Nanobody design against an orphan protein from Photobacterium profundum

Target sequence: MVTLVISCSVSAGNIVTDKALALESAKLAYVKLNHRVDICLGKKEREIDITDLWLLKQPIEKQKAIVFVLLKYAEDKCAQNEENAYIKAIFDLAVLGDRKALDEYIELSQYGNLDDNIRDLLDGVSKKEIERLSVTDEYSTPFNIISAFN

Starting nanobody sequence: EVQLQASGGGFVQPGGSLRLSCAASGYLSRPPPMGWFRQAPGKEREFVSAIGVALIPGTYYADSVKGRFTISRDNSKNTVYLQMNSLRAEDTATYYCAPGKGGILSTRLSDYGYWGQGTQVTVSS

A model of the two together, with the target as the first chain:
């Protein structure tokens, strides 16, 4: 492949034009994503202590909701690069006529929205403070939420 | 903290049917390939059936269950099913489900992990 590209000017739009190549690229992105997910799951054994003064001032049920959201942000962040590469790969495949993986991804993403009761507990909670915590060492990688409240 | 909860086991007469379910309680929205395994007392855990995903499609069955068991999945419920028909005494076992490590679809026990609790299937008159 490289030899043909070297002998001609490279067009920015021609990297993935074959459905078979797009399928193999999506399979590779899928394998990499699943490997990363296994690593991220292992990180959930990490214990944390809740020491932030703003967080400690919140009612206990709001503390639990806030920390749950922080865990979700950390989980998303942990595999973000691999998930974005996967989404790009299955979108490229769908553009070439094979939508199955994209449709599967969309359907399953809608299932994950079942945590709406947490939204009610976060009513009135500062989004700025949640964002501040989300980038700290304590909350920026996955952690064990159960042990945080024992 | 991904839990794969197998359910639907029970007591059934020979020739009867059961449907097992394997639901993922998890935080990631893409399905892995899934496998069913079973273990009778005093025996090693053995492969029963596996199902792939859109990018890695396929269904596999152990020879001992072909034609009697059917694996399927419902992405709207994030659930994999094992329909077991024409049950026999030798199908008595604890049934387990597990995802393929790293997104692998295979028949090998060593390629599967994150084992949850199983569900008991007992076939007797």
């Amino acid at each position: 492949m490289v030899t043909l590209v070297i002998s001609c000017s490279v067009s920015a739009g021609n990297i993935v034009t074959d459905k078979a190549l797009a399928l193999e690229s999506a399979k590779l992105a899928y394998v990499k994503l699943n490997h990363r997910v296994d690593i991220c799951l292992g990180k959930k054994e990490r214990e944390i202590d809740i020491t932030d003064l703003w967080l400690l001032k919140q009612p206990i049920e709001k503390q639990k909701a806030i920390v749950f959201v922080l865990l979700k942000y950390a989980e998303d962040k942990c595999a973000q690069n691999e998930e974005n590469a996967y989404i790009k790969a299955i979108f490229d495949l769908a553009v070439l006529g094979d939508r199955k993986a994209l449709d599967e991804y969309i359907e399953l993403s809608q299932y994950g929205n079942l945590d709406d009761n947490i939204r009610d507990l976060l009513d009135g909670v500062s989004k700025k403070e949640i964002e501040r915590l989300s980038v700290t060492d304590e909350y920026s990688t996955p952690f064990n939420i159960i042990s945080a409240f024992n | 903290e991904v839990q794969l909860q197998a359910s639907g086991g029970g007591f059934v007469q020979p020739g009867g049917s059961l449907r097992l379910s394997c639901a993922a309680s998890g935080y990631l929205s893409r399905p892995p390939p899934m496998g069913w395994f079973r273990q009778a007392p005093g025996k090693e855990r053995e492969f029963v059936s596996a199902i792939g995903v859109a990018l890695i499609p396929g269904t596999y069955y152990a020879d001992s269950v072909k034609g009697r068991f059917t694996i399927s999945r419902d992405n709207s419920k994030n659930t994999v099913y094992l329909q077991m028909n024409s049950l026999r005494a030798e199908d008595t076992a604890t049934y387990y489900c597990a995802p393929g490590k790293g997104g692998i679809l295979s028949t090998r026990l060593s390629d599967y992990g994150y084992w949850g609790q199983g569900t008991q299937v007992t076939v007797s008159s």

The site was a largely helical surface of the orphan protein. In the starting model, the binder's CDR1 and CDR2 gathered around target Tyr30, with CDR2 reaching Ala26, Tyr86 and Ala101. CDR3 met target Asp38 and Leu41, and a framework loop lay against target Glu107, Leu108 and Tyr111. Numbering is sequential along each chain and follows no antibody scheme. All structures and effects on binding described here were predictions, and none was measured.

The first step, Ser29→Gln in CDR1, seemed in the model to bind about as strongly as the baseline, then the starting design. Serine had only grazed the target, whereas the longer glutamine hydrogen-bonded to target Asp76 and rested against Tyr105. Binder Leu55 meanwhile lost contact with target Lys27. The added polar contact brought no net benefit, and the replacement was dropped.

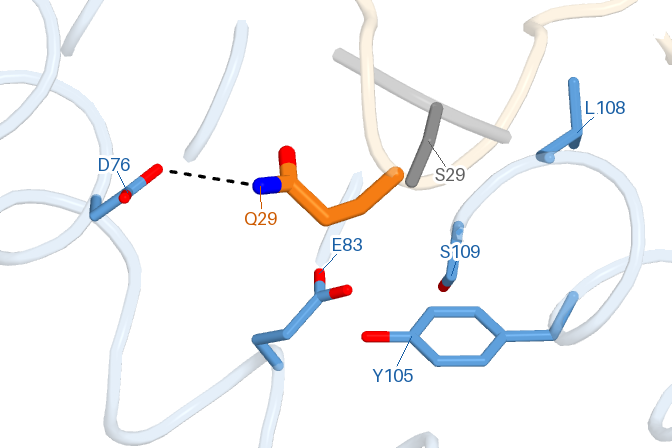
Ser29→Gln near target Asp76, Glu83 and Tyr105, with the old side chain gray, the new one orange and target residues blue. Each close-up shows one of several predicted models, with close polar atoms joined by dashes; a bond that most other predictions lack is treated as absent in the text.

For Tyr27→Asn/Arg30→Ser/Gly103→Ala, the computed outcome was strongly negative for binding. Binder Tyr27 had lain against target Leu41 and Glu75, and binder Arg30 against target Tyr30, Leu33 and Tyr86, while Gly103 in CDR3 had made little contact. The variant could not be placed reliably. Shortening two large CDR1 side chains plausibly removed too much surface, but no single replacement could be blamed.

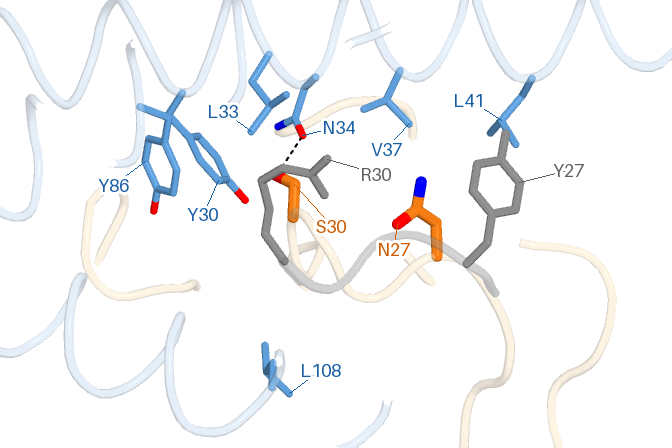
Arg30→Ser and Tyr27→Asn, with target Tyr30, Leu33, Leu41 and Tyr86.

Taken as a whole, Tyr27→Val/Arg30→Thr/Ile56→Arg was expected to bind far less tightly than the baseline. The same CDR1 side chains were shortened, and in CDR2 a long, charged residue replaced the isoleucine that had leaned on target Tyr30. No dependable pose emerged to separate these effects.

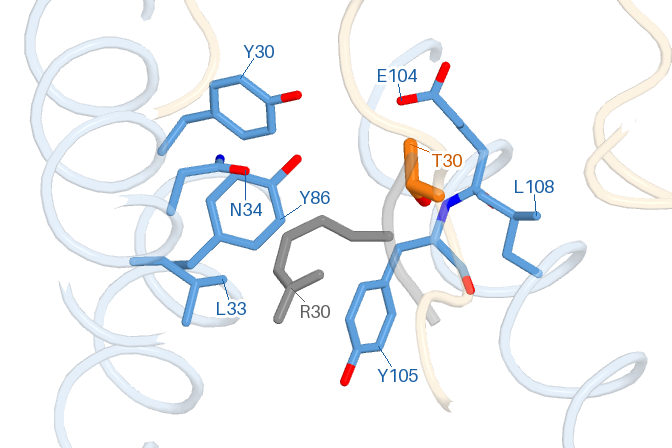
Arg30→Thr laid onto the earlier pose, with target Tyr30, Leu33 and Tyr86.

Carrying Ser29→Tyr/Pro31→Leu, the binder was predicted to improve on the baseline. Neither new side chain explained this directly: Tyr29 only brushed target Glu83 and Leu108, and Leu31 only brushed Leu108, giving up the proline's packing and its backbone hydrogen bond to target Tyr30. Binder Arg30, however, left target Tyr86 and was now modelled forming a salt bridge with Glu83, hydrogen-bonding to Ser109 and lying along Tyr105 and Leu108. Removing the rigid proline may have let CDR1 settle differently, though neither replacement was tested alone. The pair became the new baseline.

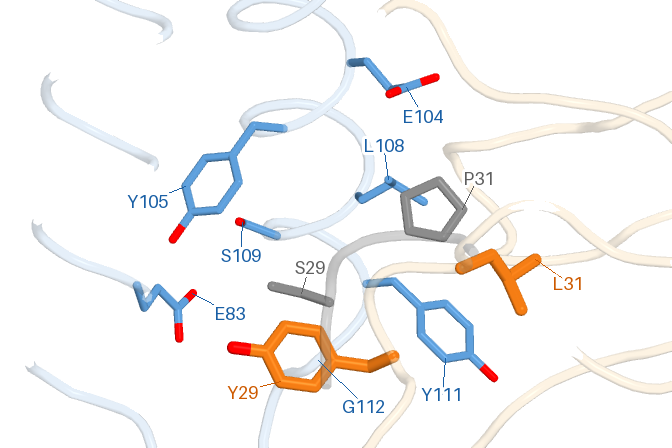
Ser29→Tyr/Pro31→Leu, with target Glu83, Glu104, Tyr105 and Leu108.

The main finding for Arg30→Asp/Leu55→Phe was that it greatly weakened the predicted interaction. No credible pose was found. Aspartate would put a negative charge where arginine had paired with target Glu83. Phenylalanine might also crowd the mostly hydrophobic pocket that binder Leu55 occupied among target Ala26, Lys27, Tyr30, Tyr86 and Ala101. Either could have been responsible.

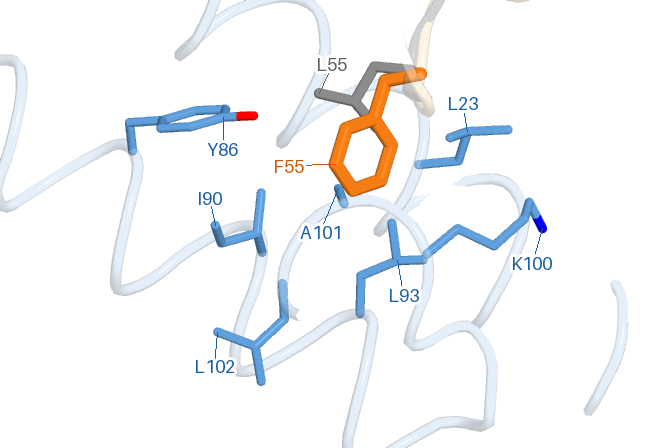
Leu55→Phe laid onto the earlier pose, with target Leu23, Tyr86, Ile90 and Ala101.

With Leu55→Glu/Ile56→Trp, recognition of the target was predicted to deteriorate sharply. The complex could not be modelled with confidence. Burying a carboxylate in the leucine's pocket would probably be costly, and tryptophan might not fit where isoleucine had met target Tyr30.

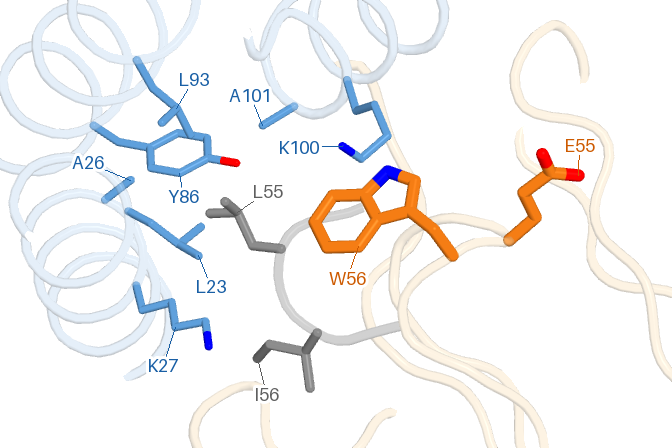
Leu55→Glu/Ile56→Trp laid onto the earlier pose, with target Ala26, Lys27, Tyr86 and Ala101.

It seemed from the prediction that Tyr27→Val bound about as strongly as the baseline. The tyrosine had by now covered target Val37, Cys40, Leu41 and Glu75 and hydrogen-bonded to the Glu75 backbone. Valine scarcely reached Glu75, and binder Tyr114 also lost its packing against target Asp38. Those tyrosine contacts were apparently dispensable, but with no gain the baseline stood.

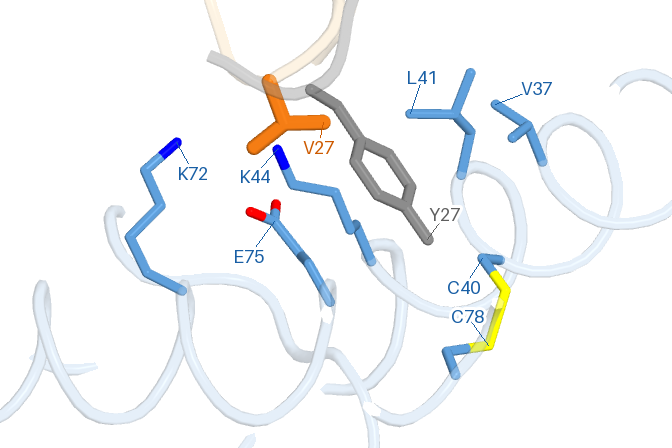
Tyr27→Val, with target Val37, Cys40, Leu41 and Glu75.

The computed outcome of Tyr27→Thr/Arg30→Ser/Leu55→Ala was heavily negative for binding. The variant had no trustworthy pose. Since a small residue had just been tolerated at binder position 27, the likelier causes were losing the arginine's salt bridge to target Glu83, leaving the leucine's pocket underfilled, or both.

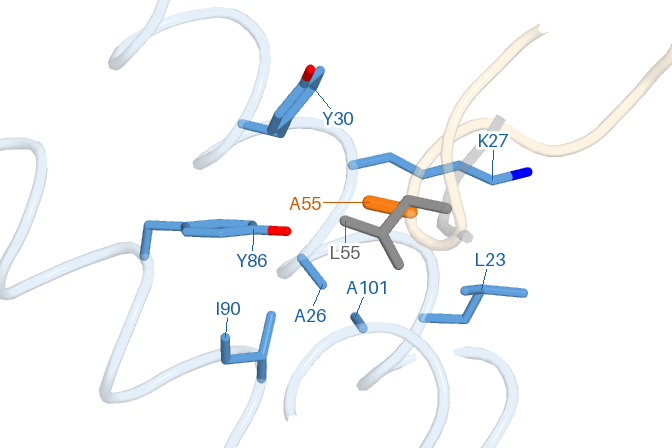
Leu55→Ala, with target Ala26, Lys27, Tyr30, Tyr86 and Ala101.

Taken alone, Tyr27→His was expected to bind about as tightly as the baseline. Histidine left the hydrophobic patch at target Val37 and Leu41, lay against Lys72, Glu75 and Asp76, and hydrogen-bonded to Asp76. Binder Glu1 gained a backbone hydrogen bond with target Leu41 but came near the like charge of target Glu45. The exchange appeared to be even, and tyrosine was kept.

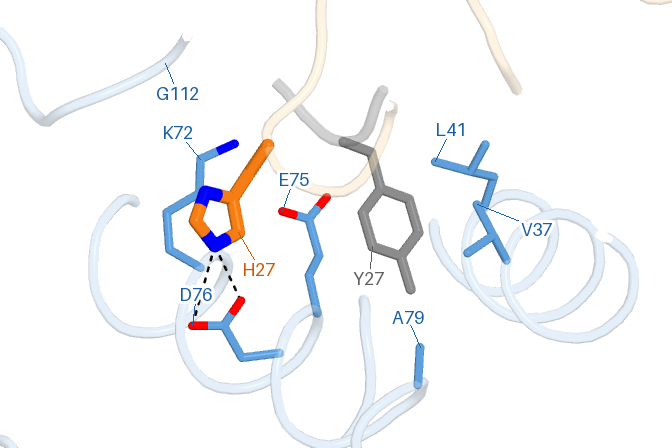
Tyr27→His, with target Leu41, Lys72, Glu75 and Asp76.

Carrying Leu31→Ile/Pro33→Trp, the binder was severely impaired in predicted binding. Binder Leu31 had been marginal at the interface, while Pro33 had sat against target Tyr30. With no reliable pose the cause was uncertain, but tryptophan may have been too bulky there, or the branched isoleucine may have disturbed the loop.

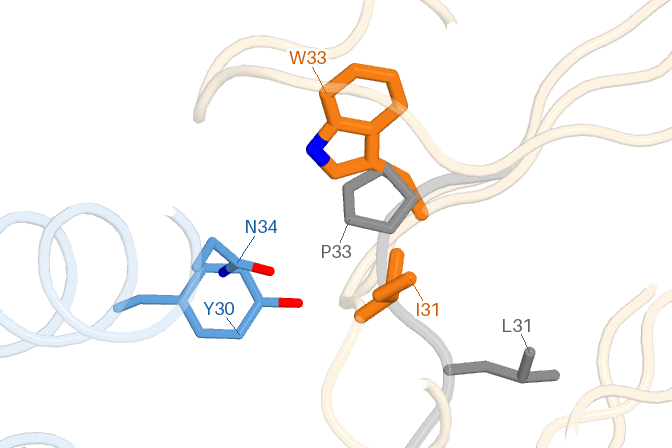
Leu31→Ile/Pro33→Trp laid onto the earlier pose, with target Tyr30 and Asn34.

The upshot of Tyr27→Ser/Leu31→Phe/Gly103→Ile was a weaker predicted interaction. Serine kept none of the tyrosine's contacts consistently. Binder Phe31 made a backbone hydrogen bond to target Tyr30, and Ile103 pressed against target Tyr30 and Val31, where glycine had hardly touched. The added bulk may have displaced the loops, but the contacts did not single out a cause.

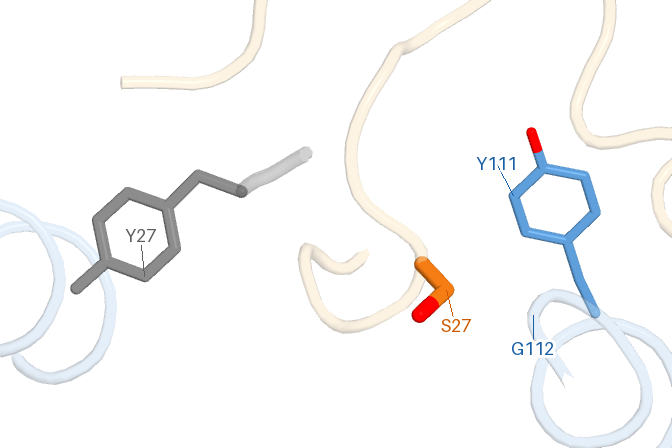
Tyr27→Ser, with the old binder laid onto the new pose and target Tyr111 and Gly112 drawn.

With Tyr27→Val/Val53→Asn, recognition was expected to deteriorate. Val27 again made only glancing contact. In CDR2, Asn53 hydrogen-bonded to target Tyr30 where valine had packed against it. Binder Ala54 lost target Ala101, while binder Asn75 gained a hydrogen bond to target Glu104. Because Tyr27→Val alone had been neutral, suspicion fell on position 53, where a polar amide seemed a poor substitute for hydrophobic packing.

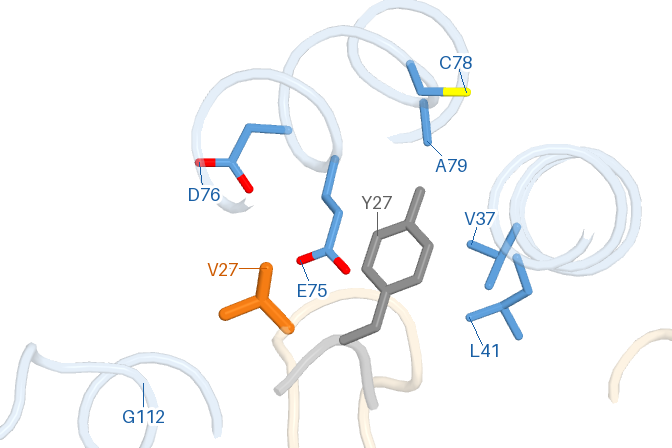
Tyr27→Val, with target Val37, Leu41, Glu75 and Asp76.

The Tyr114→Trp variant appeared in the model to bind more strongly than the baseline. This CDR3 tyrosine had touched and hydrogen-bonded to target Asp38. The larger indole spread across target Asp38, Leu41 and Gly42, although without the hydrogen bond in this model, and binder Val53 gained contact with target Glu104. Glycine leaves a helix surface open, which probably suited a broad, flat ring. The replacement joined the baseline.

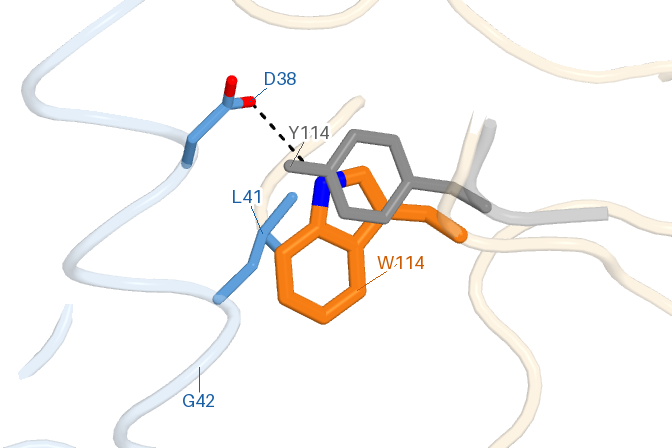
Tyr114→Trp, with target Asp38, Leu41 and Gly42.

For Val53→Thr/Gly102→Ala, the computed outcome was negative for binding. Threonine, similar to valine in shape but more polar, kept only faint contact with target Tyr30 and Glu104. Binder Ala102 preserved the glycine's backbone hydrogen bond to target Asp38 and added contact with His35. Binder Arg30 lost its hydrogen bond to target Ser109. The looser packing at position 53 was a plausible cause, though this step alone could not establish it.

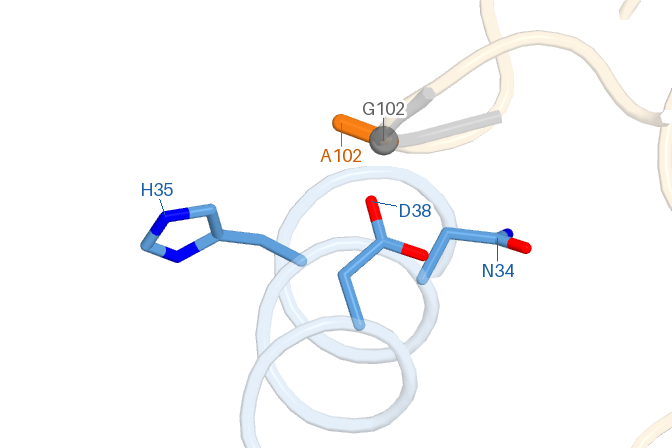
Gly102→Ala, with target Asn34, His35 and Asp38.

Taken together, Gly26→Ala/Pro33→Met was expected to bind much less tightly than the baseline. The original residues had only skimmed target Glu75 and Tyr30, respectively, so lost contacts hardly explained why no convincing pose was found. CDR1 may have needed glycine's backbone freedom, or lacked room for methionine.

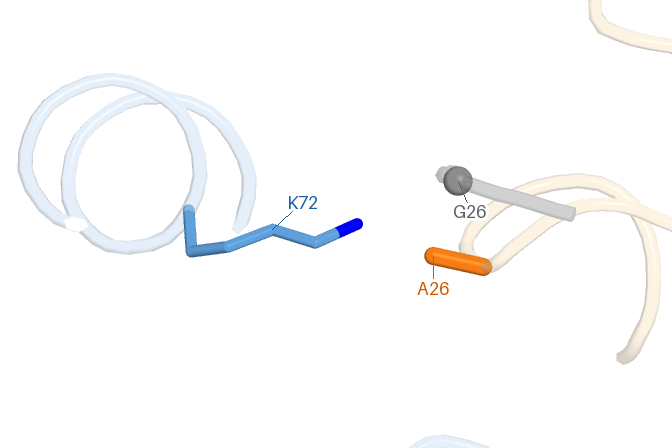
Gly26→Ala laid onto the earlier pose, with target Lys72.

Carrying only Gly102→Ala, the binder was essentially unchanged in predicted binding. The methyl group again met target His35 and the backbone bond to Asp38 persisted, while binder Val53 lost target Glu104 and binder Asn75 lost a hydrogen bond to target Glu107. The replacement was not kept here, but its neutrality pointed to Val53→Thr as the liability in the earlier pair.

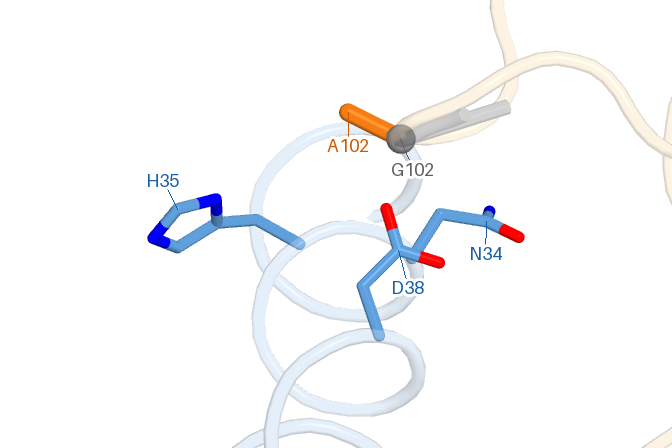
Gly102→Ala on its own, with target Asn34, His35 and Asp38.

The notable thing about Leu28→Met/Pro33→Ala/Gly102→Ala was that it strengthened the predicted interaction. Binder Met28, like the leucine, had no persistent target contact, and Ala102 behaved as before. Ala33 made a backbone hydrogen bond to target Tyr30, which binder Pro32 now packed against and the backbone of binder Gly103 also bonded to. Unlike proline, alanine has a free backbone NH, and its small size may have let both loops close around the tyrosine. Gly102→Ala had not sufficed alone, but the other two were not separated. All three entered the baseline.

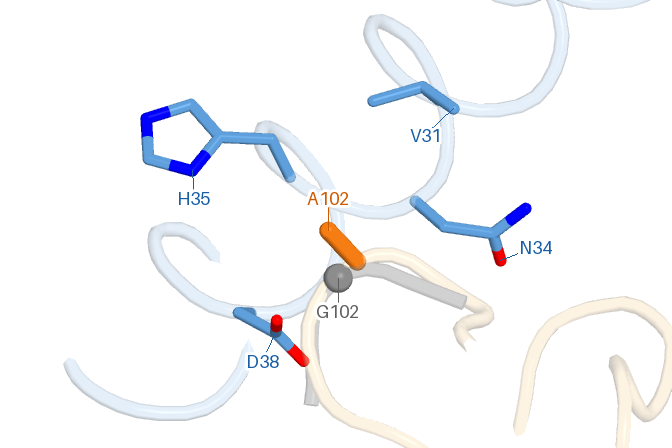
Gly102→Ala in the triple variant, with target Val31, Asn34, His35 and Asp38.

With Val53→Thr/Lys101→Gly/Trp114→Tyr, recognition was predicted to deteriorate. Binder Tyr114 held no stable contact, forfeiting the tryptophan's coverage of target Asp38, Leu41 and Gly42 and the hydrogen bond it had by then formed with Asp38. Thr53 kept target Tyr30 but lost Glu104, and position 101 remained peripheral. Binder Pro32 also slipped off target Tyr30, and binder Asp74 approached the like charge of target Glu107. The loss agreed with earlier results at positions 53 and 114, and the baseline was retained.

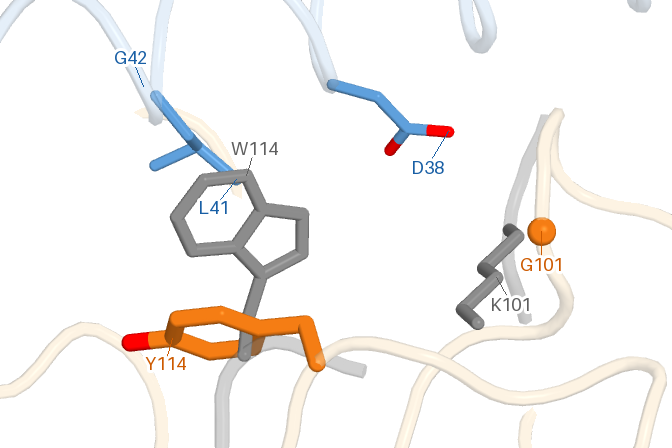
Trp114→Tyr and Lys101→Gly, with target Asp38, Leu41 and Gly42.

The best design overall therefore carried Leu28→Met/Ser29→Tyr/Pro31→Leu/Pro33→Ala/Gly102→Ala/Tyr114→Trp. It had a confidently modelled interface and was predicted to bind far better than the starting nanobody.

Final sequence: EVQLQASGGGFVQPGGSLRLSCAASGYMYRLPAMGWFRQAPGKEREFVSAIGVALIPGTYYADSVKGRFTISRDNSKNTVYLQMNSLRAEDTATYYCAPGKAGILSTRLSDYGWWGQGTQVTVSS

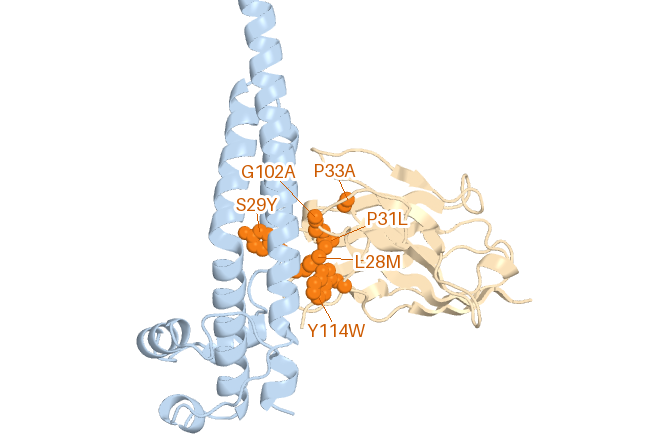
The whole final complex, with the target pale blue, the binder pale orange and side chains that differ from the start as orange spheres.

The predictions favored a binder that enclosed target Tyr30, using packing from Pro32, Val53 and Ile56 and backbone hydrogen bonds from Ala33 and Gly103. They favored a medium aliphatic residue, Leu55, in the pocket by target Ala26, Tyr86 and Ala101, and a long cation, Arg30, reaching target Glu83 and Ser109. Every variant that changed Leu55 or Arg30 fared far worse, although each carried other replacements too. On the helix bearing target Asp38, Leu41 and Gly42, the clearest preference was for tryptophan over tyrosine at binder position 114, with glycine or alanine at 102 supplying a backbone bond to Asp38.

Binder position 27 tolerated valine and histidine, and the Tyr29/Leu31 pair seemed to help mainly through loop shape. The predictions argued against polar residues at binder position 53 and, less directly, against bulk at 33, 56 or 103, or an acid at 30 or 55. New side-chain hydrogen bonds to target Asp76 brought no predicted gain on their own.